User: The target is a molybdopterin-binding oxidoreductase from Halobellus, possibly just one domain.

Target sequence: MTATPDAHVTVDGESSVRIPVPLPADHGHETATVEGAFRCSTGDLIAEEWTGLAVDALLLDADAPDETTHVQVAGEDGFTVCVPVGAALDGVLSFAESGESVESDPRFAAPGVSGTRTVKGVRRVRPITLDPSEHPEEREELNPAESDDE

Starting minibinder: RYRFVRAYRNGELLQLTQPAKLFLYRDAADPDGRATVSIGDFRFRLRIRELDPDTNTLIARDRDGRESTATYYFRDGRLWIDLPEGFTIVFAR

Structure prediction before any mutation:
């Protein structure tokens, strides 16, 4: 028997929603297309479209608490962002990306979230509640370290 | 926080295989607030306007940007939401 590791995305509200990676054709989750506008170095605005699973639907399906202020999105490599809930609600988990040799790893993208915070290989989406005195960057990891390697 | 109690479509009690759900939030950057409601295969995305004591109106927006009106009210200690497509959903806290 050959075993292929089963990867999934976990959306951890008060309930958990688990999404297989790669995404099955009959997955049953709501899809959405979102657009972002980027100002390139020439000054032109370039629209970019992302199609994927609607994050607001996933959070609802996972029973995200009403007091949620931010959403933490973490990738397989430990890259982790913490974005305001309003921005996350307009976002998607895109599985349909790339003419590159990508094994359908989901990417998080949202209009109003910087491209440097587009998480690749998403494995966890977590609604969280931060106090006004807390800083969302305390819940981020933008330079995941391989601290155990050497 | 809000627990599904029952729902109606065009006045008729619905039998649902899964409870209807409600997610409410307010963002400091979005003073109108938002709600997402699911019932059966339907999902409603709502904007919460500032409350007028004389009206309890929500703006429902579908993915195509079409807007319609929804209303909410409290009756018997429960939240009632009247939505497009003939739905009425009752939630308890």

Expert: All structures and binding effects here are computed predictions, not measurements.

User: For the first step, is p.Tyr25Ala predicted to give a stronger binder, a weaker one, or no change?

Expert: A stronger binder, so it becomes the running best. Tyr25, on the binder's second strand, packs against target Val85, Gly86 and Leu89. Alanine keeps only Val85, but binder Arg34 now reaches Leu89 and the Gly86 backbone, suggesting that removing the ring makes room.

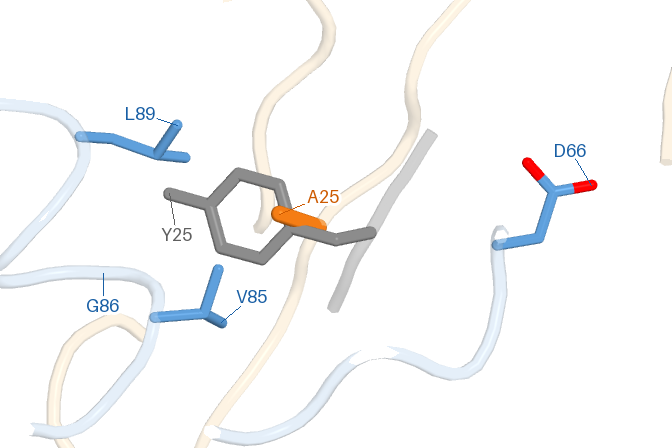
The p.Tyr25Ala replacement (old side chain gray, new orange) near target Val85, Gly86 and Leu89 (blue). In every panel, a dashed line is a polar contact in that particular model; only those that persist from model to model count as bonds in the text.

User: Would p.Leu24Thr/p.Arg47Ala lose grip on the target?

Expert: Yes, its predicted grip loosens sharply, with no reliable pose. Binder Leu24 only grazes target Asp66, while Arg47 forms a salt bridge with target Asp90. Losing that charge pair or disturbing the second strand could be responsible.

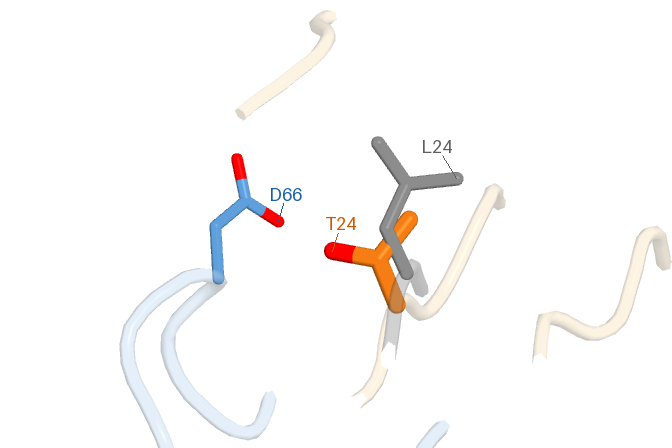
The p.Leu24Thr replacement near target Asp66, overlaid on the earlier pose.

User: Is p.Arg1Lys/p.Phe23Gln a gain-of-affinity change?

Expert: No, predicted affinity falls steeply, and the binder's placement is uncertain. Its Arg1 merely brushes target Asp66, but Phe23 lies against target Leu59, Ala64, Pro65, Thr68 and Leu89. Polar glutamine probably suits this largely hydrophobic patch poorly, though neither replacement is tested alone.

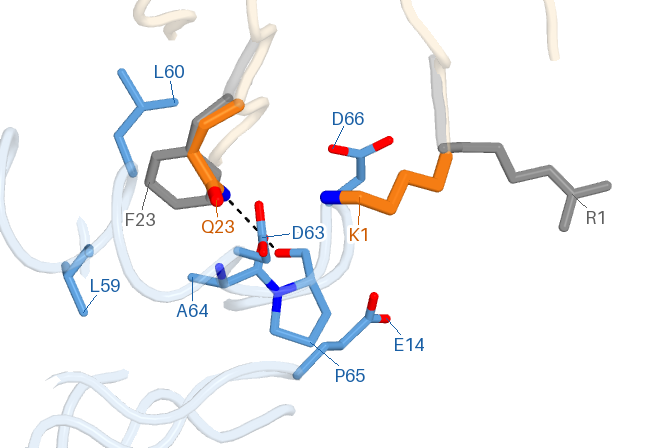
The p.Arg1Lys/p.Phe23Gln replacements with target Glu14, Leu59, Ala64, Pro65 and Asp66.

User: Any binding penalty from p.Arg1Glu/p.Arg43His?

Expert: Yes, a predicted penalty, without a dependable pose. Arg43, on the binder's fourth strand, packs against target Ala57 and pairs with Glu30. Histidine is shorter and mostly neutral, while binder Glu1 puts negative charge near target Asp66. Either could hurt.

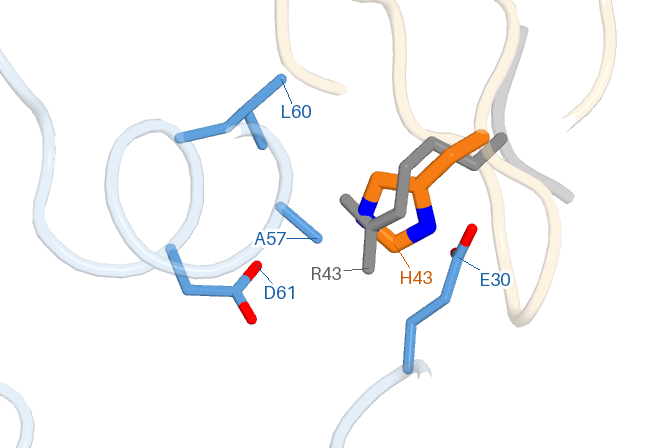
The p.Arg43His replacement near target Glu30, Ala57, Leu60 and Asp61.

User: Does p.Phe23Leu/p.Thr36Ile compromise binding relative to the running best?

Expert: No, it's a predicted improvement, and both replacements carry forward. Binder Leu23 keeps target Leu59 and Ala64, trading phenylalanine's other contacts for Leu60. On the third strand, Thr36 only skims target Asp56 and Leu60, whereas Ile36 packs against Asp56 and Leu89. Branched hydrophobic side chains seem to fit between these target helices, though the credit cannot be divided.

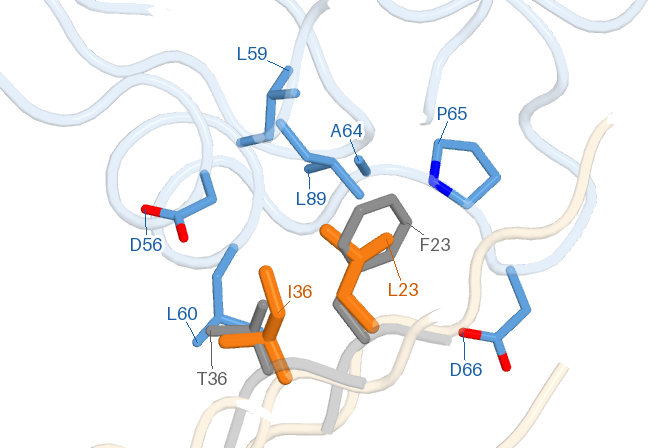
The p.Phe23Leu/p.Thr36Ile replacements among target Asp56, Leu59, Leu60, Ala64 and Leu89.

User: What consequence does p.Val37Ala have for binding?

Expert: Essentially none is predicted, and the running best keeps valine. Either side chain at this third-strand position makes only glancing contact with target Leu60.

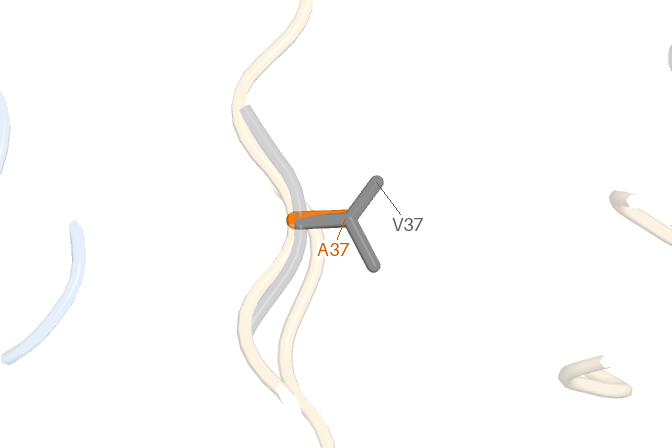
The p.Val37Ala replacement, with no target residue close enough to draw.

User: Sort p.Ser38Arg/p.Arg63Gln: stronger, weaker or no change?

Expert: Weaker in the prediction, so it is dropped. Binder Ser38 hardly meets target Leu60; arginine packs against it, hydrogen-bonds to its backbone and pairs with target Asp63. However, the binder's Gln63 loses the salt bridge to target Glu30, and its Lys21 loses a hydrogen bond to the target's Asp61 backbone. Such losses may outweigh the gains.

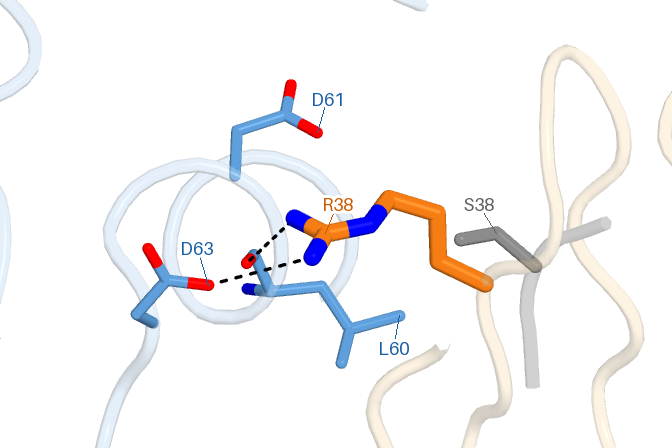
The p.Ser38Arg replacement beside target Leu60, Asp61 and Asp63.

User: If p.Ile36Phe/p.Arg45Asn were made, would its grip slip?

Expert: Yes, badly in the prediction, which finds no convincing pose. Phenylalanine may be too bulky where binder Ile36 meets target Asp56 and Leu89. Neutral asparagine also cannot replace binder Arg45's salt bridges to target Glu30 and Asp56.

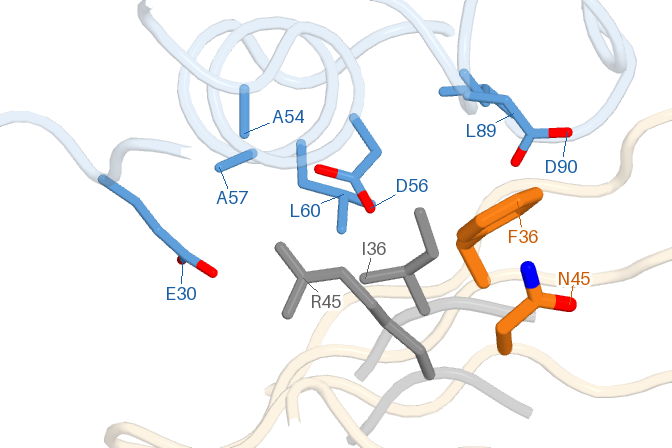
The p.Ile36Phe/p.Arg45Asn replacements near target Glu30, Asp56, Leu60 and Leu89.

User: Does p.Arg43Glu gain affinity?

Expert: No, it greatly reduces predicted affinity and leaves the pose unresolved. Binder Arg43 rests on target Ala57 and pairs with Glu30, so glutamate probably turns attraction into repulsion. This lone replacement shows that position 43 matters in its own right.

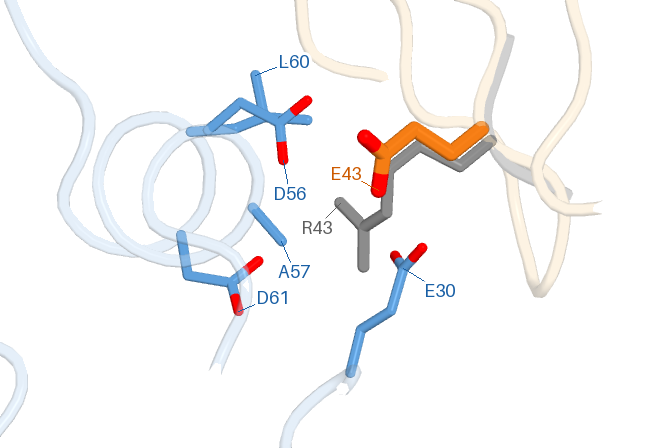
The p.Arg43Glu replacement, overlaid on the earlier pose, near target Glu30, Asp56, Ala57 and Asp61.

User: Is there a penalty for p.Arg43His/p.Arg63Lys?

Expert: Yes, a penalty is predicted. Binder His43 still packs against target Glu30 and Ala57, but a hydrogen bond replaces its salt bridge. In a binder loop, Lys63 makes no lasting contact where arginine reaches target Glu30 and Ala32. Arginine's reach may matter alongside its charge.

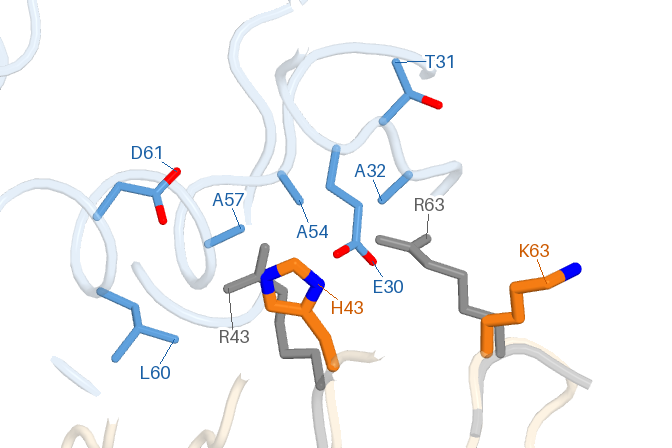
The p.Arg43His/p.Arg63Lys replacements around target Glu30, Ala32 and Ala57.

User: Does p.Leu22Val/p.Ala25Pro compromise binding?

Expert: Yes, according to the prediction. Binder position 22 stays peripheral, brushing target Leu60 and Asp66. Pro25 adds target Leu89 to alanine's Val85 contact, but binder Arg1 loses its salt bridge to target Glu14. Proline lacks a backbone hydrogen-bond donor and may distort the strand.

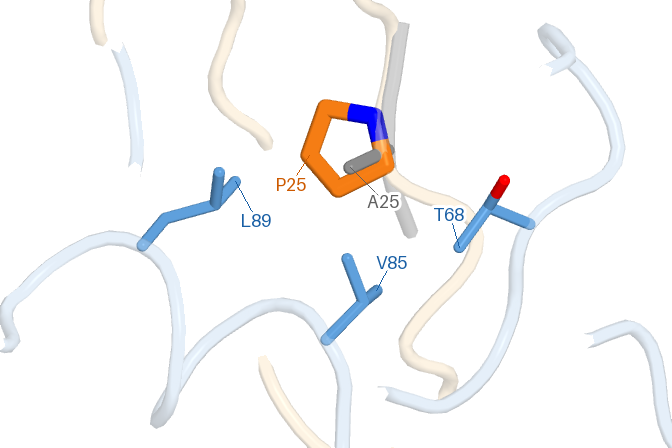
The p.Ala25Pro replacement near target Thr68, Val85 and Leu89.

User: How does p.Arg1Asn/p.Arg34Lys affect binding?

Expert: Predicted binding becomes much stronger, making this the running best. Binder Asn1 swaps the salt bridge with target Glu14 for a hydrogen bond, packs against Pro65 and hydrogen-bonds to the Asp66 backbone. Lys34, on the third strand, retains target Leu89 and Asp90 and adds a hydrogen bond to the Gly86 backbone. Binder Ile36 also gains target Ala57 and Leu60. The shorter side chains may allow closer seating, though neither is tested alone.

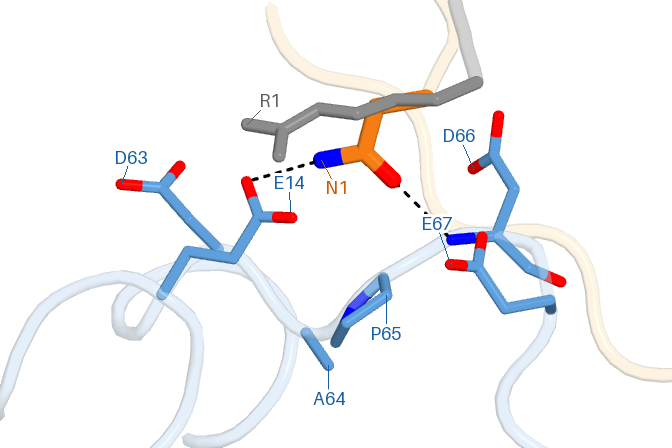
The p.Arg1Asn replacement beside target Glu14, Pro65 and Asp66.

User: Which bin fits p.Asn1Arg/p.Arg45Tyr: stronger, weaker or unchanged?

Expert: Far weaker, as modelled. Binder Arg1 exchanges asparagine's contacts for a backbone hydrogen bond with target Glu67. Tyr45 hydrogen-bonds to target Asp56 but forfeits the salt bridges to it and Glu30. Binder Leu23 also loses target Leu59, suggesting that the disruption spreads.

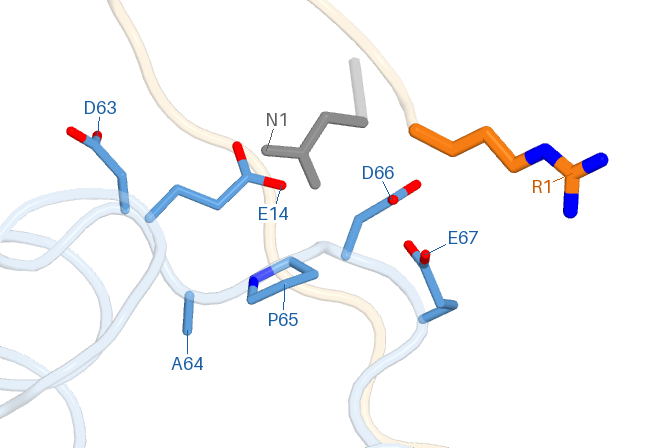
The p.Asn1Arg replacement near target Glu14, Pro65, Asp66 and Glu67.

User: Would p.Asp32Asn lose grip?

Expert: No, its predicted grip stays about the same, and aspartate is retained. Neither residue at this binder loop position contacts the target consistently, which probably explains why the charge matters little.

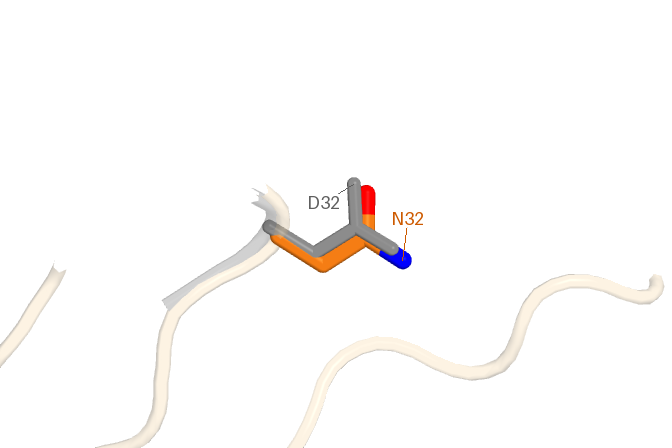
The p.Asp32Asn replacement, with no target residue near enough to show.

User: On the current running best, does p.Val37Ala gain affinity?

Expert: No, predicted affinity drops sharply, although the same replacement is neutral in step six. Both binder side chains still only graze target Leu60, so the contacts don't explain the difference.

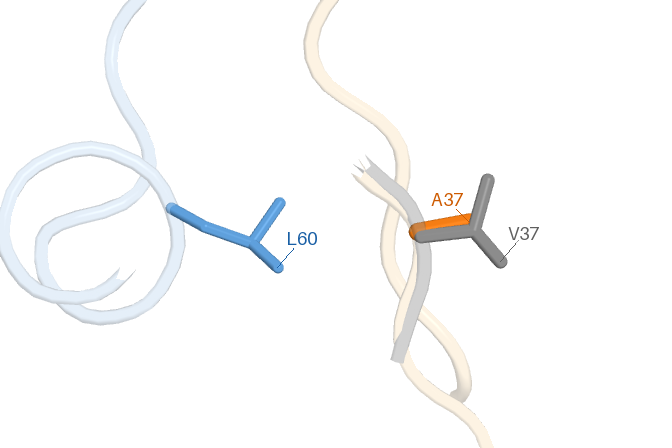
The p.Val37Ala replacement near target Leu60.

User: Which design is best overall, and what does this target want?

Expert: The step twelve design, carrying p.Arg1Asn/p.Phe23Leu/p.Tyr25Ala/p.Arg34Lys/p.Thr36Ile, has a confidently modelled interface and far better predicted binding than the start.

Final sequence: NYRFVRAYRNGELLQLTQPAKLLLARDAADPDGKAIVSIGDFRFRLRIRELDPDTNTLIARDRDGRESTATYYFRDGRLWIDLPEGFTIVFAR

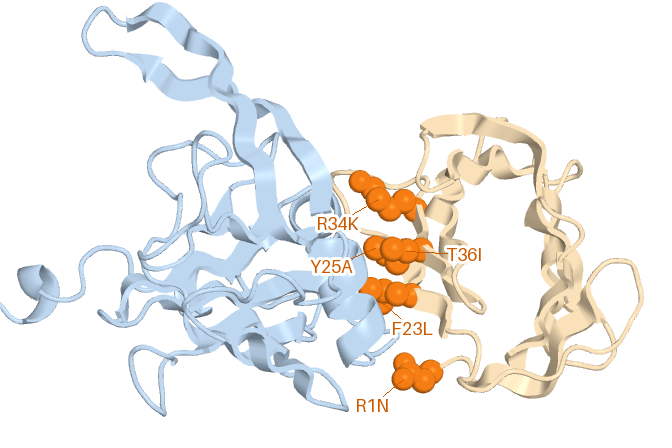
The final complex, with the target pale blue, the binder pale orange and changed side chains as orange spheres.

The predictions favor a compact hydrophobic center: binder Leu23 and Ile36 around target Leu60, with small Ala25 against target Val85 and Leu89.

Around it, they favor positive charges facing the target's acidic residues. Binder Arg43, Arg45 and Arg63 converge on target Glu30, with Arg43 also reaching Asp61 and Arg45 reaching Asp56. Binder Lys21 pairs with target Asp63, and Lys34 with Asp90. At position 1, short, polar asparagine suits the target's Pro65–Asp66 loop.

They most clearly disfavor negative charge at binder position 43. Evidence from paired replacements also argues against glutamine at 23, proline at 25, phenylalanine at 36, and removing the arginines at 45, 47 or 63. Binder Val37 is best retained despite its slight contact.